Mutating a nanobody against Thoeris protein ThsB

The nanobody covers one side of a helix on its target, a ThsB TIR-like domain-containing protein from Methanobacteriales, along with nearby loops and part of a strand. This surface mixes charged and polar side chains, many of them glutamates, with leucine, isoleucine and aromatic rings.

Target sequence: MFQEDEIIYHLFISHNGEGDEEYLTFIQRLIEARNFEWEDHGIPGKNSSEDLRKQIEPAEVVIILAGLYARHHDLIQEQVNIALKLGKPMVLIRPYGMEEVPEELEKISSGVVGWNRVCIVERIQESLEEE

Starting nanobody: QVQLQESGGGLVQPGGSLRLSCAASGLTSSGYIMSWYRQAPGKERELVATTVFNSGNTQYADSVKGRFTISRDNAKNTVSLQMNSLKPEDTAVYYCNLILVTGGRFNQYWGQGTQVTVSS

Co-folded model of the target and the binder:
């Protein structure tokens, strides 16, 4: 039926560059989600602290790709630090094909989820209901 | 400018096999993902299999796991889908898909599709 006032979820998806395979795969999962309207405020390649703050500030949920964190620690750590300072809930995505995530990220996240698109969407929605 | 060319569809009996192929041309980026989708009559298009350039990771829809295998040839920017133990439920138009990011935005490209029909 008609949706009552469509809700658009404002996200920041962690990034280090335009061609990162984990980032592209995550985008594909979100494109395929049904009844989930979203906007990514991340701009791959714009990595100064000021650029990142401008990208994260409008986001309601920050998505941290744990595989990206492992491969580009300092850049993703800065994104995490900005999200924490701004009080953003963070959803942590397991590295593709693995169950374990860095303990330091797990402790500060709102939740850890795998690559199932339904679970990803549910975790994002739940993170906004948890203050 | 990115173009995708599929091949390999056809008519096959239940239990049979087919191999689909998709070649990409016009790429200006080294980072992209290629996937196979399918659309059966009266249904929405669904993801069948994905492989990510350079990582070797693959993903499959539950309905095809163990029967379909996606593989890639990075030198030719080609992805293939080996379909074994085909069932009538696999009948669909199969589409090649490519996603890449340029200029801070993702772009999505589709092939024209190739028909796969599984029937007695």

All structures and binding effects here come from computation, not experiment. Residues are numbered sequentially along each chain, not by an antibody scheme. Mutations are always in the nanobody, whose binding loops are CDR1, CDR2 and CDR3. Each design is made from, and compared with, the working design, meaning the best so far.

1. Q: In CDR3, I99 rests against target Q28. What does I99V do? A: Computed binding goes down sharply, and the nanobody can no longer be placed with confidence. Valine is just one carbon smaller, so this position probably needs enough reach to meet the helix.

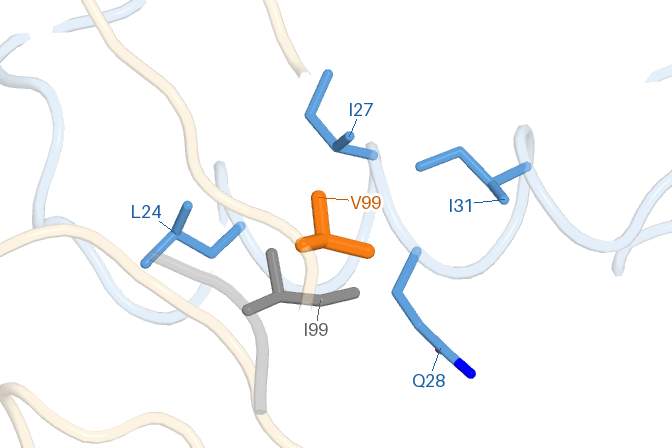
I99V beside target L24, I27, Q28 and I31, with the old side chain gray, the new one orange and target residues blue. Each close-up shows one of several predicted models, with close polar atoms joined by dashes; the text counts only contacts that most of the models share.

2. Q: N57 in CDR2 has no lasting contact with the target, while I99 touches target Q28. How does N57D+I99V fare? A: It ranks far lower, with no reliable binding arrangement. I99V does this alone, so we learn only that the added aspartate does not rescue it.

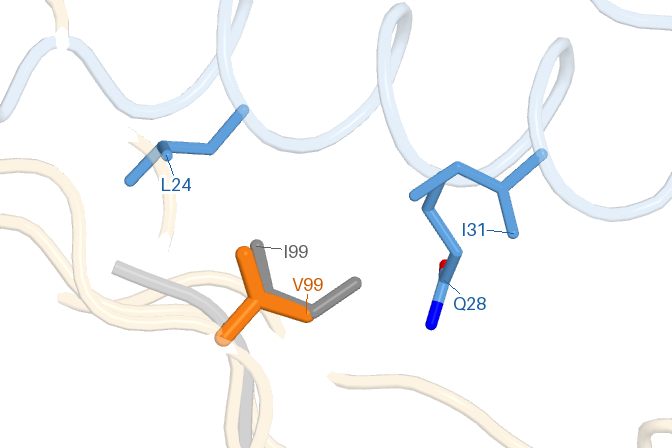
I99V, overlaid on the earlier complex, near target L24, Q28 and I31.

3. Q: G103 in CDR3 just brushes target E18. What comes of G103R? A: Predicted binding is essentially unchanged, and the mutation is not kept. Arginine could pair with a glutamate, but here it too only brushes E18. The position seems to have room for a long side chain without putting it to use.

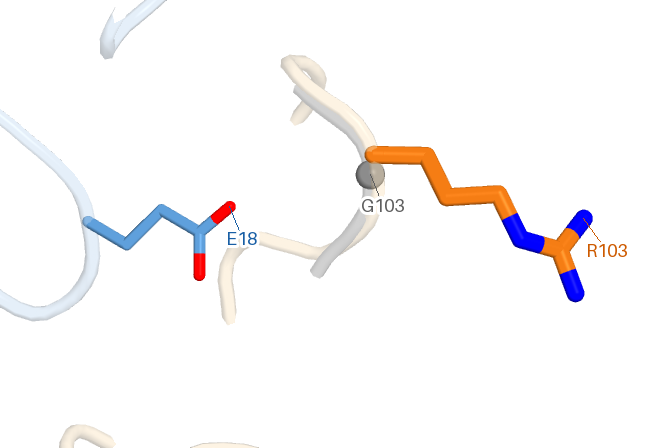
G103R near target E18.

4. Q: G31 in CDR1 lies lightly against target G19 and L24. What happens with G31F? A: The design is a much poorer predicted binder, and its position on the target is uncertain. A ring may not fit where glycine approaches so closely, or the loop may need a backbone shape that glycine adopts most easily.

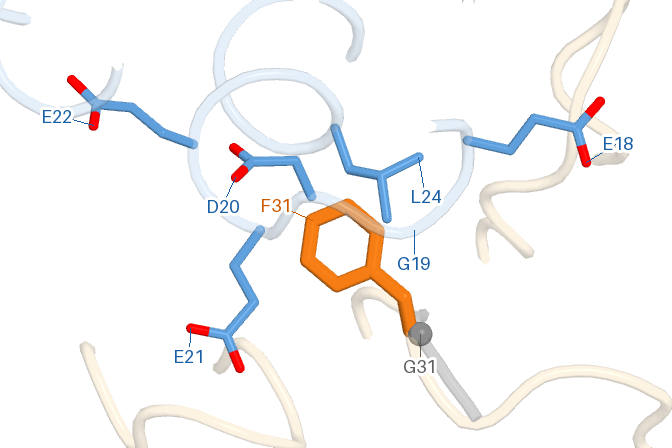
G31F, overlaid on the earlier complex, near target E18, G19, E21 and L24.

5. Q: F106 in CDR3 sits against target I27, I31 and W38. What is the effect of F106S? A: It is expected to hurt badly, and no dependable complex emerges. Those target residues form a hydrophobic patch, which a phenyl ring can shield from water and a small polar serine presumably leaves exposed.

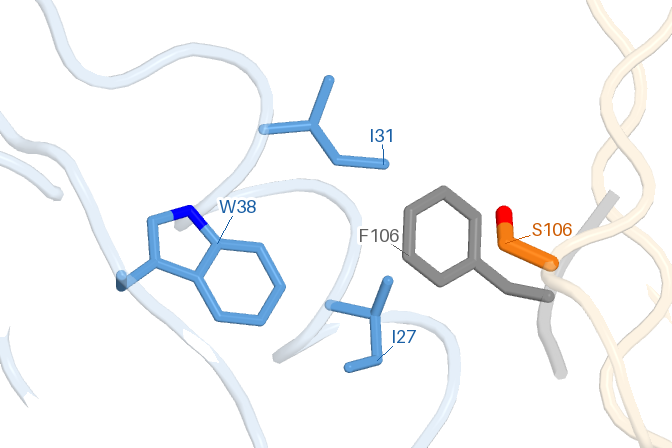
F106S, overlaid on the earlier complex, facing target I27, I31 and W38.

6. Q: G31 grazes target G19 and L24, and V101 in CDR3 presses on target E18 and Y23. Where does G31R+V101L rank? A: Far lower, with no trustworthy placement. The result fits a lack of space at position 31, as design 4 suggests, but leucine at 101 may also contribute.

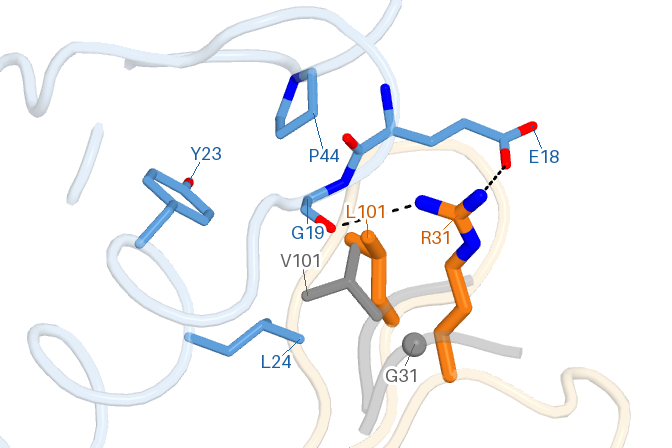
G31R+V101L near target E18, G19, Y23, L24 and P44.

7. Q: S55 in CDR2 hydrogen-bonds to target E21 through both backbone and side chain, and G104 in CDR3 skims target E18 and P44. What about S55R+G104I? A: This design is greatly inferior by the score, and the model cannot settle on a complex. Arginine may be too long to replace serine's close hydrogen bonding, or isoleucine may crowd the CDR3 turn. The pair cannot tell us which.

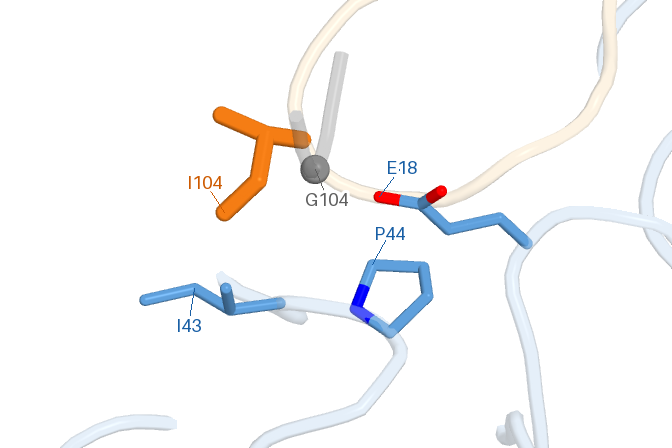
G104I, overlaid on the earlier complex, near target E18, I43 and P44.

8. Q: How does S55G change things, given the same hydrogen bonds from S55 to target E21? A: Computed binding goes down. Glycine keeps the backbone bond but has no hydroxyl to offer the carboxylate, which likely explains the drop. A new hydrogen bond from nanobody S29 to target E18 does not make up for it.

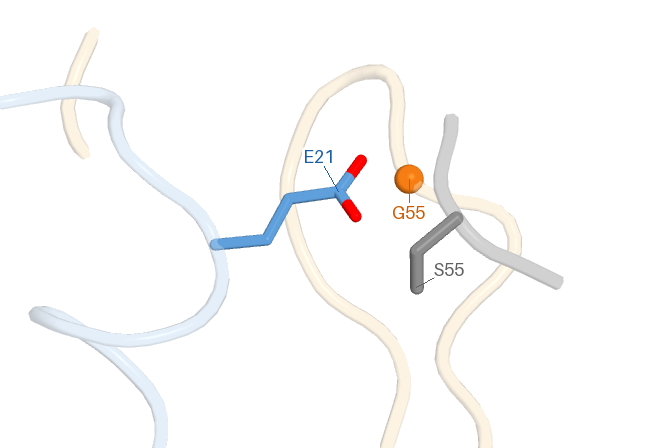
S55G beside target E21.

9. Q: What does G31L do at the glycine that skims target G19 and L24? A: It ranks much lower, with no convincing fit to the target. Aromatic, charged and aliphatic replacements here have all come with large drops, though arginine is not tested alone. Bulk or the loss of glycine's flexibility is the likeliest common cause.

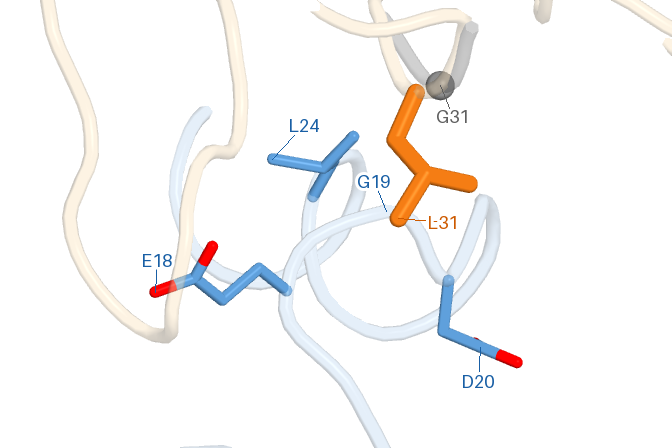
G31L, overlaid on the earlier complex, near target E18, G19, D20 and L24.

10. Q: V52 in CDR2 leans on target E21, and I99 on target Q28. How does V52I+I99L compare? A: It is a better predicted binder and becomes the working design. I52 still meets E21, while L99 now lies along target L24, I27, Q28 and I31. Leucine branches farther from the backbone than isoleucine or valine, which may let it reach the helix's hydrophobic face. That fits design 1, although neither mutation is tested alone.

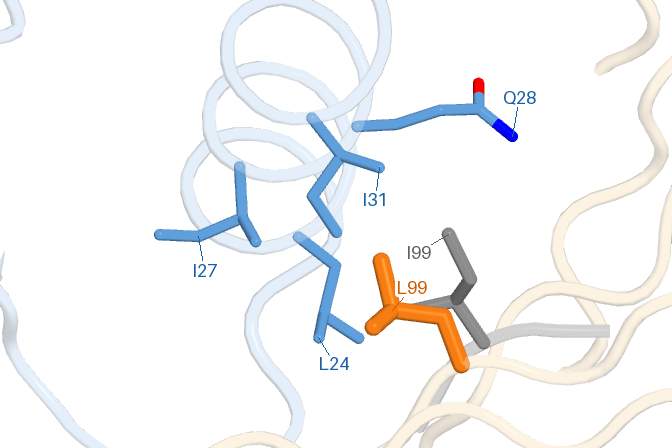
I99L against target L24, I27, Q28 and I31.

11. Q: In the working design, I33 in CDR1 rests on target L24. What follows from I33V? A: Computed binding goes up, and the mutation is carried forward with V52I+I99L. V33 touches target E21 as well as L24. Nanobody Y32 gains a backbone hydrogen bond to E21, framework R72 forms a salt bridge with it, and F53 meets target E22. In exchange, I52 leaves E21 and L99 leaves target I27. The smaller side chain probably lets the loops settle more snugly around E21.

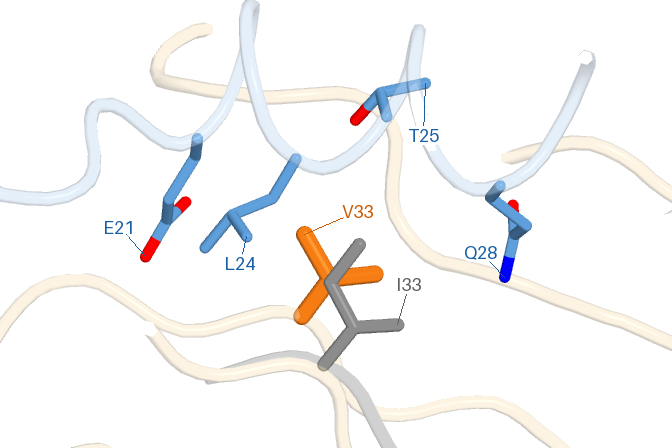
I33V near target E21, L24, T25 and Q28.

12. Q: F53 in CDR2 lies across target E21 and E22, and N107 in CDR3 has no regular partner on the target. What does F53S+N107E do? A: The pair is expected to hurt. Neither new residue holds a contact, and R72 loses its salt bridge to E21. Nanobody I52 and N54 move against E21, and Q59 hydrogen-bonds to target Y96. Losing the ring may loosen this end of the site, though added negative charge near an acidic target could also matter.

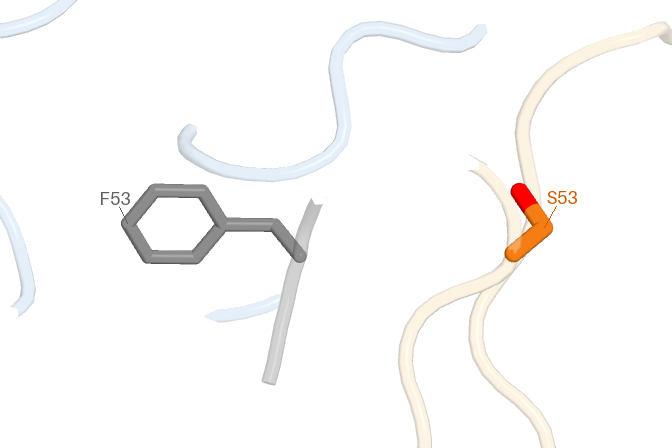
F53S, with the earlier nanobody overlaid on the new complex and no target residue close enough to draw.

13. Q: R105 in CDR3 makes no persistent contact with the target. How does R105S turn out? A: It ranks lower. Serine makes no contact either; nanobody L99 regains target I27, while Y32 loses its backbone bond to target E21. Direct contacts at 105 do not explain the result. Arginine might support the loop's shape or attract the acidic surface from a distance.

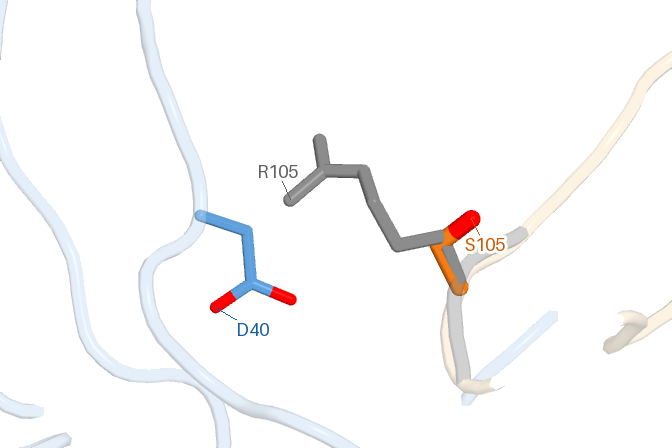
R105S near target D40.

14. Q: N57 now grazes target Y96, and L100 in CDR3 grazes target L24. What is the result of N57S+L100A? A: The ranking holds about level, and the working design stays as it is. Both smaller residues keep the same faint contacts, and nanobody L99 again reaches target I27. Neither original side chain appears essential, unless opposite effects cancel.

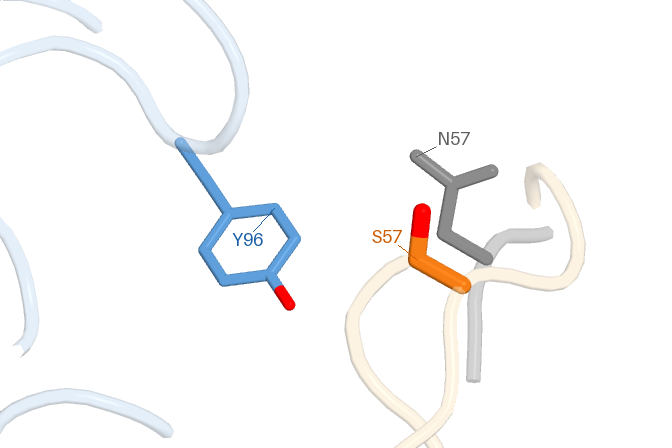
N57S beside target Y96.

15. Q: N54 in CDR2 lightly touches target E21 and R71, and Q108 in CDR3 lightly touches target I31. Where does N54S+Q108E land? A: It is far inferior by the score. The nanobody shifts, with S54 lying against target G19 and hydrogen-bonding to its backbone, while E108 stays marginal. Nanobody I52 and N57 engage E21, but Y32 and F53 let go of it, and I52 leaves target Y96. The new contacts seem a poor trade, whichever mutation drives the shift.

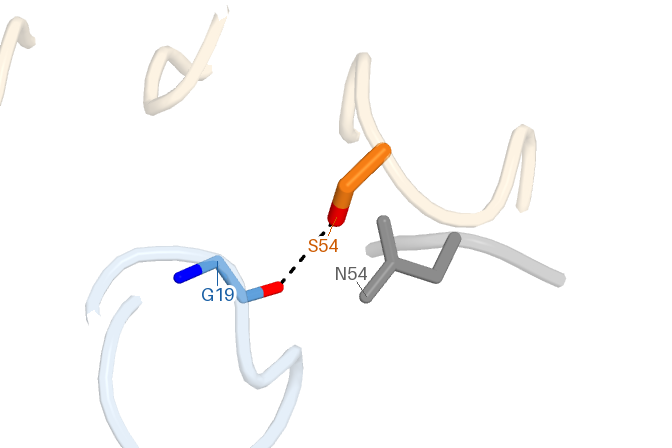
N54S near target G19, with the earlier nanobody overlaid on the new complex.

16. Q: F53 covers target E21 and E22, and its neighbor N54 brushes target E21 and R71. What happens with F53S+N54S? A: Computed binding goes down steeply. S53 holds no contact and S54 hardly reaches E21. Nanobody Y32 and R72 lose their bonds to E21, and I52 moves from target Y96 to E21. Both designs containing N54S fall a long way, hinting that asparagine helps shape CDR2, but it is never changed alone.

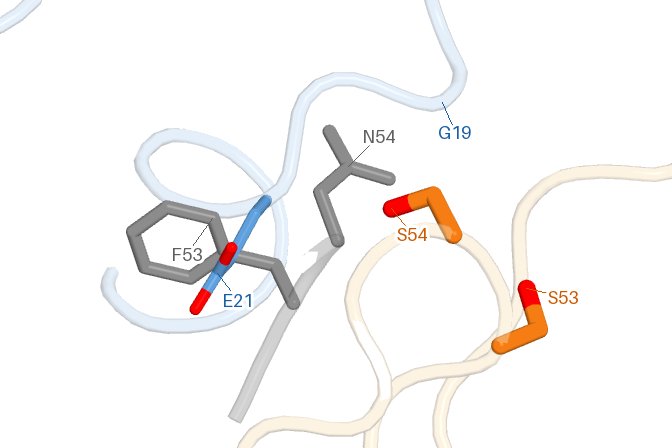
F53S+N54S near target G19 and E21, with the earlier nanobody overlaid on the new complex.

17. Q: V33 sits against target E21 and L24. How does V33Y fare? A: It is a far poorer predicted binder, and the model finds no secure place for it. With valine ahead of isoleucine and tyrosine well behind, the simplest reading is a tight space that suits a small hydrophobic side chain.

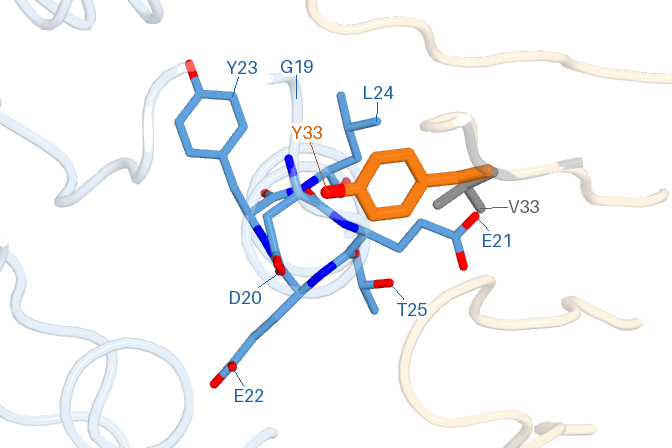
V33Y, overlaid on the earlier complex, near target G19, E21, Y23, L24 and T25.

18. Q: F53 contacts target E21 and E22, and F106 contacts target I27, I31 and W38. What does F53A+F106V bring? A: It ranks lower. A53 has no lasting contact, and V106 reaches only I27. Nanobody Y32 and R72 lose their bonds to E21, I52 trades target Y96 for E21, and S55 and N57 hydrogen-bond to E21 instead. Either missing ring could account for the drop. Valine's hydrophobic character may explain why a complex persists here, unlike with F106S, although the surrounding designs differ.

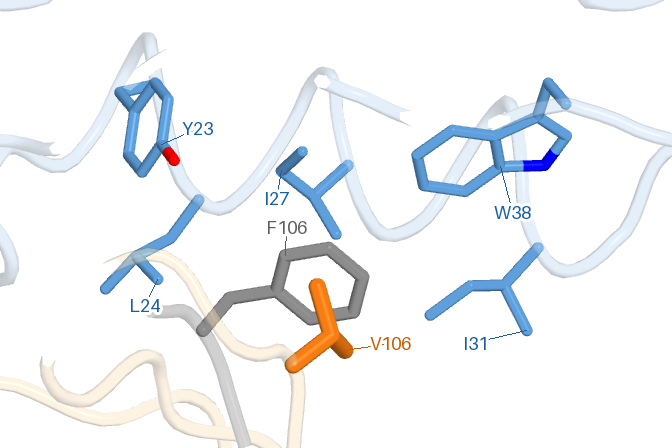
F106V near target Y23, L24, I27, I31 and W38.

The best overall is design 11, which carries I33V+V52I+I99L. It ranks far higher than the starting nanobody, and its predicted interface is moderately confident.

Final nanobody: QVQLQESGGGLVQPGGSLRLSCAASGLTSSGYVMSWYRQAPGKERELVATTIFNSGNTQYADSVKGRFTISRDNAKNTVSLQMNSLKPEDTAVYYCNLLLVTGGRFNQYWGQGTQVTVSS

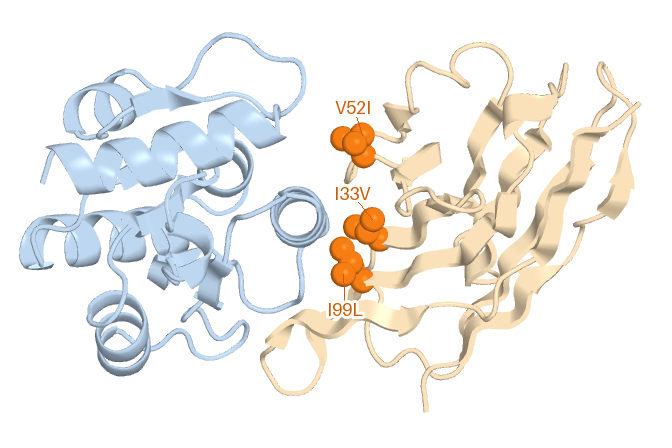
The final complex, with the target pale blue, the nanobody pale orange and the side chains that differ from the start as orange spheres.

What does this target want from a binder? The predictions favor well-fitted hydrophobic side chains along its helix. That means a large ring at nanobody position 106 over target I27, I31 and W38, leucine at 99 against target L24 and Q28, and a small valine at 33 against target E21 and L24. Leucine at 99 is supported only together with isoleucine at 52, which ends up on target Y96.

Around target E21, they favor the arrangement of Y32's backbone hydrogen bond, R72's salt bridge and F53's ring, with N54 left in place. Polar contacts complete the modelled interface: nanobody S35 with target Q28, Y37 with target E32, E44 with target R34, and Q59 with target R29. These positions are never mutated, so their importance is untested.

The predictions argue against bulk at 31 or 33, valine at 99, and loss of the ring at 106 or, less certainly, at 53. S55G and R105S also lower predicted binding. Arginine at 103 and smaller side chains at 57 and 100 are tolerated but bring no computed gain.